# Nanobody binding to a bacterial VapC family toxin

The target is a bacterial VapC family toxin of a type II toxin-antitoxin system: MARYLLDTHTLLWHLEESAELPIMVRELLLQPTNQVFISVASWWEMAIKLSIGKLNTRAPLAQLMQLADQGYFKSLAIEPSHLLQLAQLPFPANGHRDPFDRLLIAQAQAENLTLLSRDAKFDAYSVQRLS

The starting nanobody, numbered sequentially along its chain, is: EVQLVESGGGLVQAGGSLRLSCAASGFTIRRRYMYWYRQAPGKEREWVAAITGSRSTAYADSVKGRFTISRDNSKNTVYLQMNSLKPEDTAVYYCNVALKTEDGTTVDYWGQGTQVTVSS

Predicted structure:
């Protein structure tokens, strides 16, 4: 029983049917027996970037959220335990400084989730990553 | 109100082909993920194939390259084309959709199934 957390890019690539999404990851996301989580942190990141013009999407955010309601994806709220993990998270030289990515790392560590991400910078942390 | 009705099952010799249909009513399949499962006698129900609203697909390893899921939104129908059938494909085949209620609860809907029997 595999438990996955999407990073923000992987989530957006899935919802927009992007060729950037690796075939193996697309297959994992469509299998109803996998536990796939979408963090509120990813929606928060997208909302900020849209509001400041740093992100372009094919559809409005509300429509992307409706698409994410399809299938068996689970919502992952931000819990105090995730924030405690984040507070202890180091800043390695090759690691992320982006607060959204760091929160995703902390959530993955606290919830024992494998990140679905093509971003090798996650490998600087104590998390499993699949691309 | 929500109903899924499978059809197209039957008896077929190994190596043969069948095409299953799943007619949906009470909701539109447009933009919905739709699934096929199967259950052999004495076994747990297992996932076979999935298709998204945008027609991206995924398959269980045991059927990859032999089965093809497709959809016709104008007929509110999902299909499973089964080629190169093997005796181990013998099962009742079920169509499935997961819909969210107003309170956010996910409810699974299943058809009654269609029997596929593959003789050696």
């Amino acid at each position: 029983m595999a438990r996955y957390l999407l990073d923000t890019h992987t989530l957006l690539w899935h919802l927009e049917e992007s060729a950037e999404l690796p075939i193996m990851v697309r297959e994992l996301l469509l299998q109803p027996t996998n536990q796939v989580f979408i963090s509120v942190a990813s929606w928060w990141e997208m909302a900020i970037k849209l509001s400041i013009g740093k992100l372009n999407t094919r559809a409005p955010l509300a429509q992307l959220m409706q698409l994410a309601d399809q299938g068996y994806f689970k919502s992952l709220a931000i819990e105090p335990s995730h924030l405690l993990q984040l507070a202890q998270l180091p800043f390695p030289a090759n690691g992320h400084r982006d607060p959204f990515d760091r929160l995703l790392i902390a959530q993955a560590q606290a919830e024992n989730l494998t990140l679905l991400s093509r971003d090798a910078k996650f490998d600087a942390y104590s998390v499993q990553r699949l691309s | 109100e929500v109903q899924l009705v499978e059809s197209g099952g039957g008896l077929v010799q190994a190596g043969g082909s069948l095409r299953l249909s799943c007619a949906a009513s009470g909701f539109t399949i447009r933009r919905r993920y739709m699934y096929w499962y199967r259950q052999a006698p004495g076994k747990e129900r297992e996932w076979v194939a999935a298709i998204t609203g945008s027609r991206s697909t995924a398959y269980a390893d045991s059927v990859k390259g032999r089965f093809t899921i497709s959809r016709d939104n104008s007929k509110n129908t999902v299909y499973l084309q089964m080629n190169s059938l093997k005796p181990e494909d013998t099962a009742v085949y079920y169509c499935n959709v997961a819909l969210k209620t107003e309170d956010g609860t996910t409810v699974d809907y299943w058809g009654q199934g269609t029997q596929v029997t593959v003789s050696s």

All structures and binding outcomes described here are computed predictions rather than measurements.

## CDR1 and CDR3

The first round makes the swap I29F in CDR1, where the isoleucine has no stable contact with the target. Predicted binding under I29F is greatly improved, and this variant becomes the working design. F29 makes no stable contact either, but nearby, the backbones of binder R31 and Y33 gain hydrogen bonds to target Q70, and binder R32 bonds to the backbone of target D69. Binder Y33 loses its packing against target G71. The larger ring probably acts indirectly, by reshaping the loop.

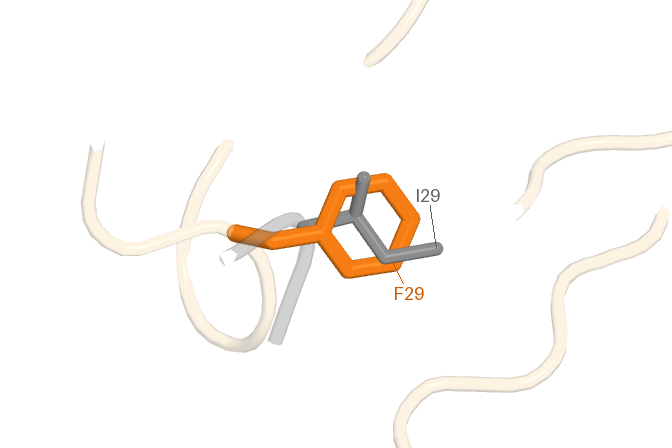
The I29F swap, with the old side chain in gray and the new in orange; target residues, blue in close-ups, are too distant to appear. The close-ups each come from a single predicted structure, whose polar contacts are dashed; the text goes by what most predictions agree on, which may be fewer bonds.

Round two tests D108M in CDR3, replacing an aspartate that rests against target Y72 and hydrogen-bonds to it. The variant shows sharply reduced binding in the prediction and is discarded. Methionine still touches Y72 but loses the hydrogen bond, and the CDR1 backbone bonds to target Q70 also disappear. The aspartate's polar contact may help position the wider interface.

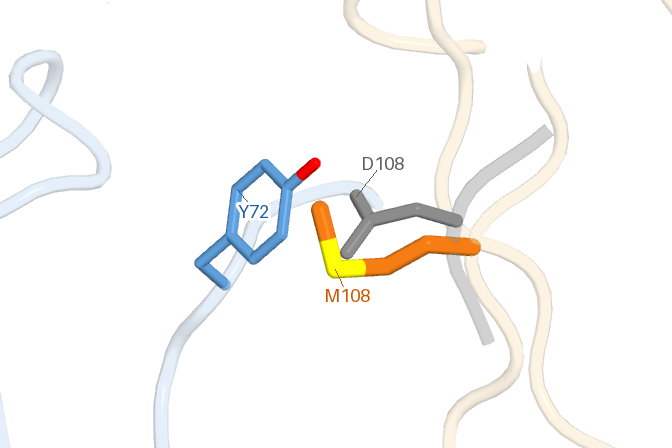
D108M beside target Y72.

## Around target L30, P32 and Y72

Round three introduces A58I in CDR2, where alanine lies against the helical target residues E27 and L30. Grafting it onto the working design is predicted to loosen its grip severely, so alanine stays. No reliable bound arrangement emerges. A plausible inference is that the binder sits too close to this helix to fit a larger side chain.

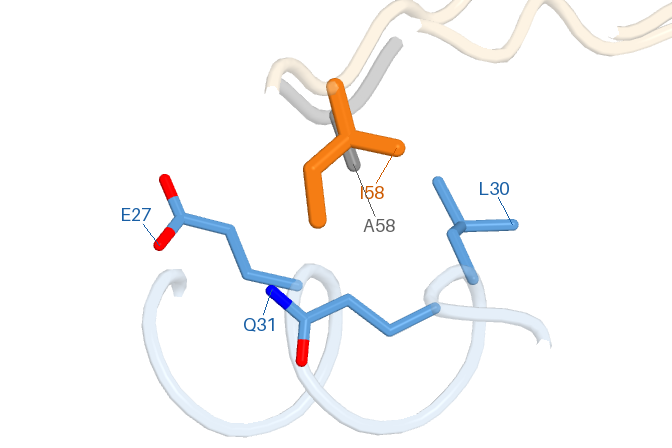
A58I with target E27, L30 and Q31.

In round four, A98Y replaces a CDR3 alanine that touches target Y72. The binder bearing it is expected to stick far worse than the working design and is set aside. Y98 still meets Y72, and binder K100 now reaches target D69. However, binder R31 loses its bond to target Q70, while binder Y33 shifts its own bond to the Q70 backbone and trades target F73 for G71. The bulky ring may push its neighbours into a poorer fit.

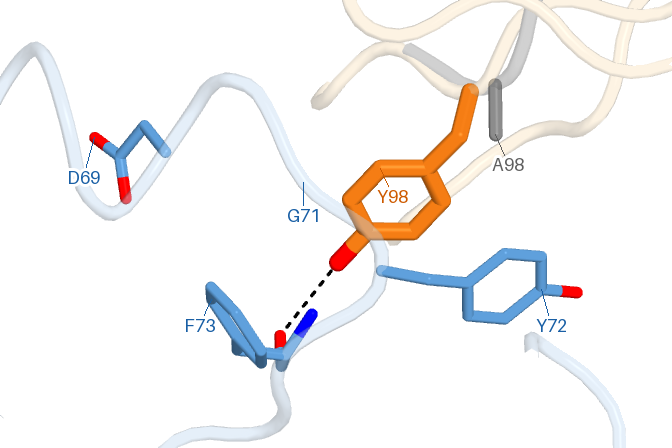
A98Y with target D69, G71, Y72 and F73.

Round five returns to the alanine facing target E27 and L30, with A58M. The swap amounts to a large downgrade in predicted binding and is dropped. Again the complex cannot be modelled with confidence. Since flexible methionine fares poorly just as branched isoleucine does, size is the likelier obstacle.

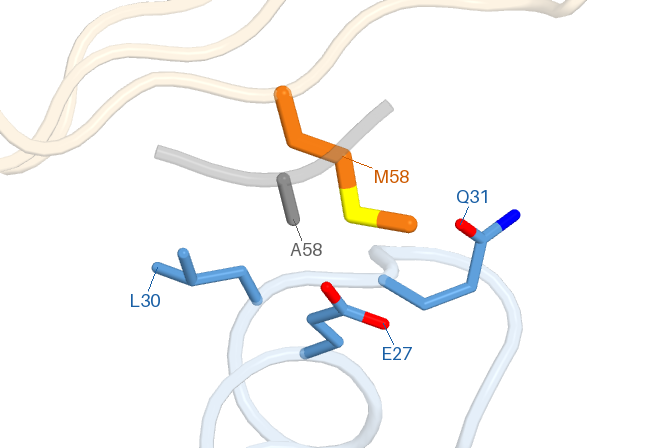
A58M with target E27, L30 and Q31.

Round six makes Y35F, removing the hydroxyl from a CDR1 tyrosine that lies against target P32 and Y72. Introducing it lowers computed binding steeply, and tyrosine is retained. The variant has no dependable placement on the target. The hydroxyl appears to matter, although Y35 shows no hydrogen bond to the target, so its contacts do not explain why.

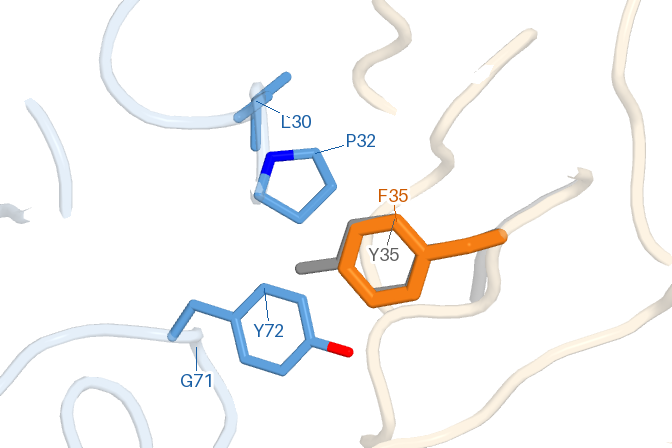
Y35F with target L30, P32, G71 and Y72.

Round seven tries A98P at the alanine beside target Y72. Modelled binding under this swap is improved, and A98P joins I29F in the working design. Proline contacts target G71 as well as Y72. Binder Y33 also settles against G71, and binder K100 bonds to its backbone, although binder R31 and R32 give up their bonds to target Q70 and D69. Proline is much smaller than tyrosine and restricts the backbone, so it may fill the space against this target loop without crowding it.

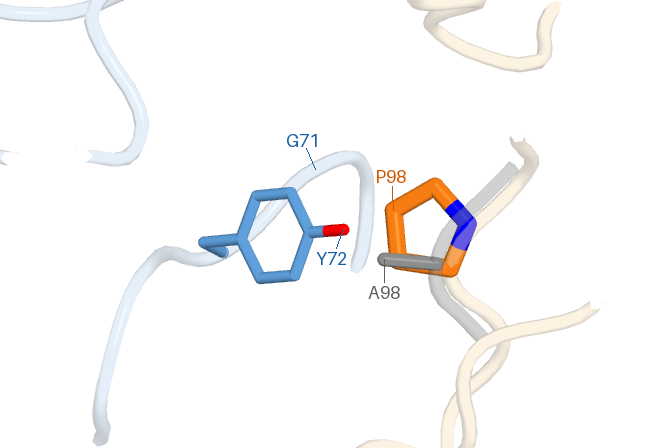
A98P with target G71 and Y72.

## Across the binding loops

Round eight tests E102S, at a CDR3 glutamate with no persistent target contact. The variant shows essentially unchanged predicted binding and is not adopted. Serine makes no lasting contact either, suggesting that the charge here contributes little to recognition.

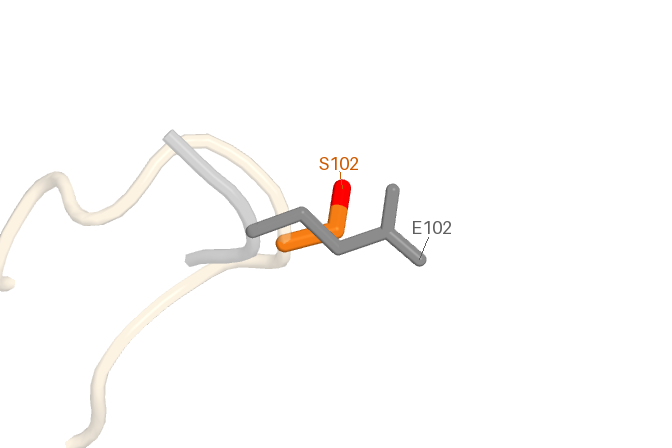
E102S, with no target residue near enough to draw.

In round nine, Y35I replaces the tyrosine that now touches target P32, G71 and Y72. Adding it to the working design greatly loosens the modelled grip, so Y35 remains. No trustworthy complex is available to inspect. Taken with Y35F, this suggests that hydrophobicity alone is insufficient and that the site favors tyrosine's full shape and polar tip.

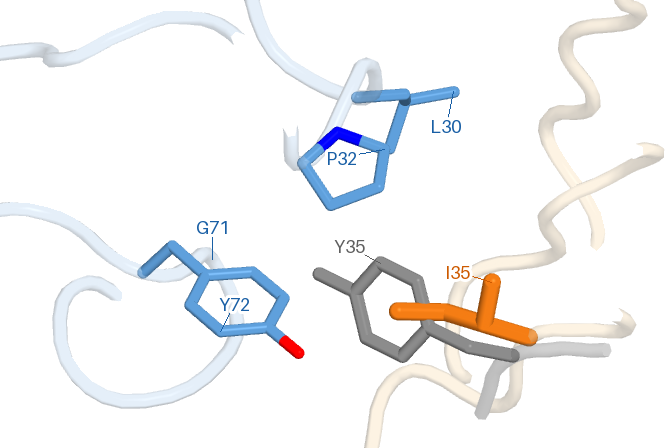
Y35I with target L30, P32, G71 and Y72.

Round ten makes S56G in CDR2, where serine only grazes target R26 and L30. This binder is predicted to stick about as well as the working design, which keeps its serine. Glycine brushes the same residues and target E17. Binder S54 stops packing against E17, and binder K100 loses its bond to target G71, apparently at little cost.

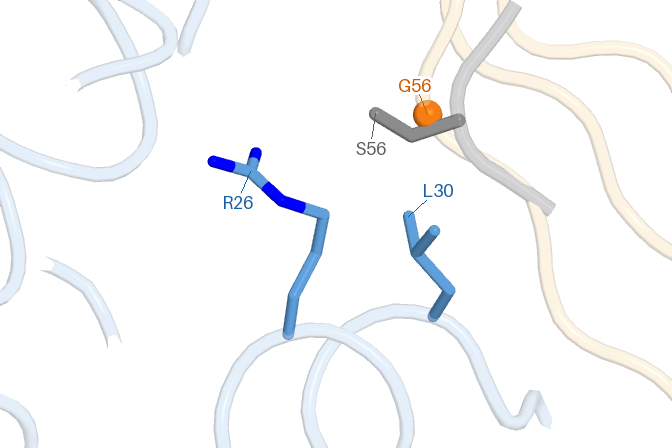
S56G with target R26 and L30.

Round eleven introduces S54Q, lengthening a CDR2 side chain that touches and hydrogen-bonds to target E17. The swap is roughly neutral for computed binding and is not carried forward. Glutamine keeps the packing but loses the bond, and the link from binder K100 to target G71 lapses again. Binder S56 now bonds to E17, so a neighbouring hydroxyl may compensate.

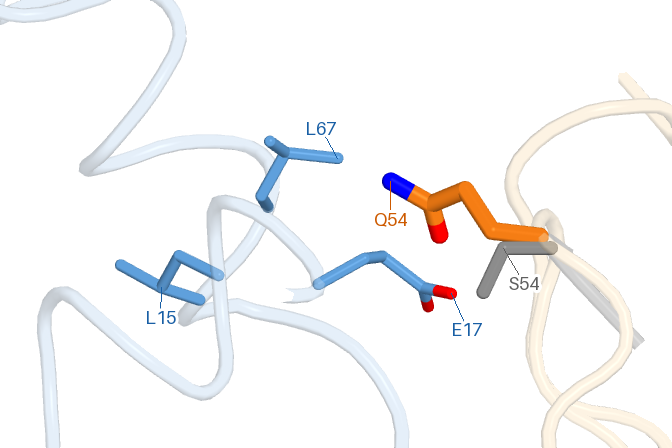
S54Q with target L15, E17 and L67.

Round twelve tests D108Y at the aspartate that touches and bonds to target Y72. Introducing it is expected to lower binding substantially, and aspartate stays. The new ring meets Y72 without a hydrogen bond. Binder Y37 bonds to Y72 instead, and binder K100 forms a salt bridge with target D69 but releases the backbone of target G71 and F73. As with methionine, binder Y33 loses contact with F73. Both swaps suggest that a larger packing group cannot replace a short hydrogen-bond acceptor here.

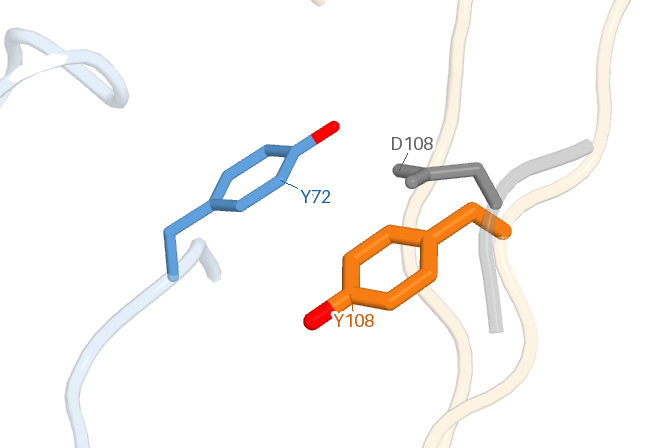
D108Y beside target Y72.

## Around target L67, Q70 and H14

Round thirteen makes R31S in CDR1, where arginine lightly contacts target Q63, L67 and Q70. Predicted binding under R31S is largely preserved, and the working design stands. Serine retains only a faint contact with Q70, implying that the long, charged side chain adds little.

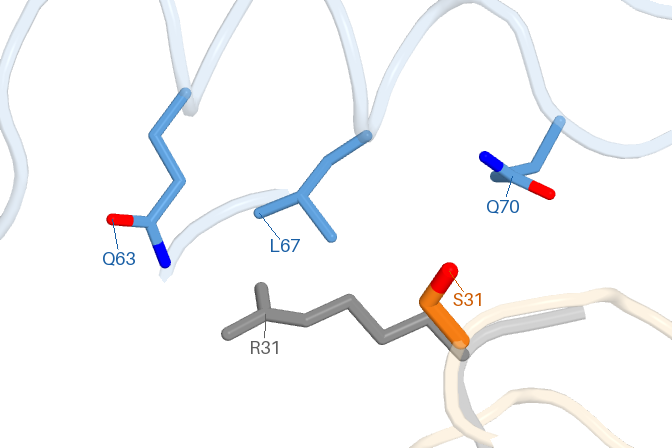
R31S with target Q63, L67 and Q70.

Round fourteen tries R31F at the same loosely engaged arginine. The variant shows about the same modelled binding and is not kept. Phenylalanine, too, merely skims target Q70. Tolerance of such different side chains suggests a position on the rim of the interface.

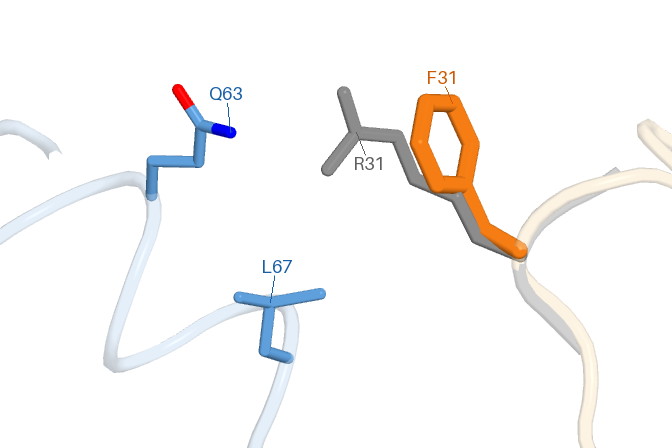
R31F with target Q63 and L67.

In round fifteen, T52Y replaces a CDR2 threonine resting on target L30. Grafting it onto the working design improves the predicted grip, and the swap is kept. Tyrosine lies against target H14, L15 and E17 and hydrogen-bonds to the L15 backbone. Binder Y33 gains packing on target H14, and binder R31 on target L67. Binder S54 trades its packing on E17 for a bond from its own backbone, while binder K100 loses its bonds to target G71 and F73. The gain probably reflects tyrosine's reach, which brings a broad ring and a hydroxyl to surface that threonine leaves unused.

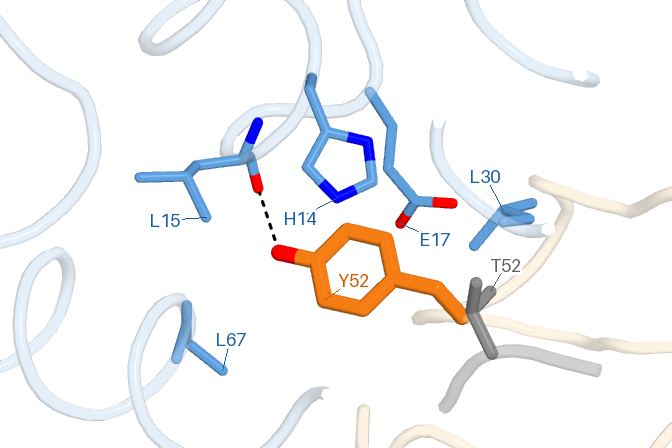
T52Y with target H14, L15, E17, L30 and L67.

Round sixteen tests Y33D, at a CDR1 tyrosine that hydrogen-bonds to target H14 and nestles among H14, L30, Q70, G71 and F73. The resulting binder is predicted to stick far worse than the working design, so tyrosine stays. Aspartate engages only target Q70, through packing and a backbone hydrogen bond, although binder K100 regains its bond to target F73. The likely cause is the loss of a ring that bridges several target segments, compounded by a charge on partly nonpolar surface.

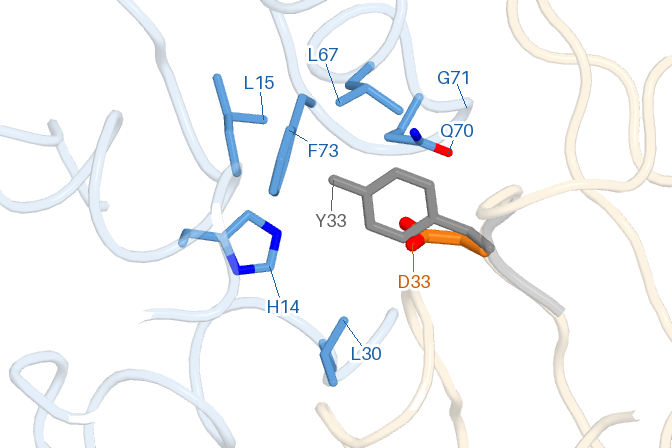
Y33D with target H14, L30, Q70, G71, F73 and their neighbours.

## The interface as a whole

The best design carries I29F, T52Y and A98P. Its interface is modelled with confidence, and it is predicted to bind far better than the starting nanobody.

Its sequence is: EVQLVESGGGLVQAGGSLRLSCAASGFTFRRRYMYWYRQAPGKEREWVAAIYGSRSTAYADSVKGRFTISRDNSKNTVYLQMNSLKPEDTAVYYCNVPLKTEDGTTVDYWGQGTQVTVSS

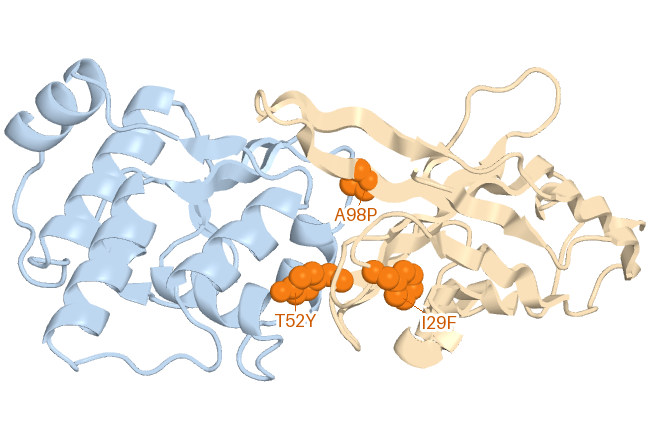
The final complex, with the target in pale blue, the binder in pale orange and the side chains changed from the start as orange spheres.

The predictions favor an aromatic core on the binder: Y33 between target H14, L30 and the loop around G71, Y35 against target P32 and Y72, and Y52 against target H14, L15 and E17. Around target Y72, they favor a compact proline at binder position 98 and a hydrogen-bonding aspartate at 108. Phenylalanine is preferred at binder position 29, probably as support for CDR1, and a small alanine at 58. Binder W47 on target Q31 and P32, and the salt bridge from binder K64 to target E27, extend the interface, although no swap tests them.

Binder positions 31, 54, 56 and 102 tolerate the swaps tried, though 54 and 56 are tested only before T52Y, after which CDR2 engages target E17 more closely. The predictions argue against added bulk at 58, a large aromatic ring at 98, larger and more hydrophobic replacements for D108, a short acidic residue at 33, and removing even the hydroxyl from Y35.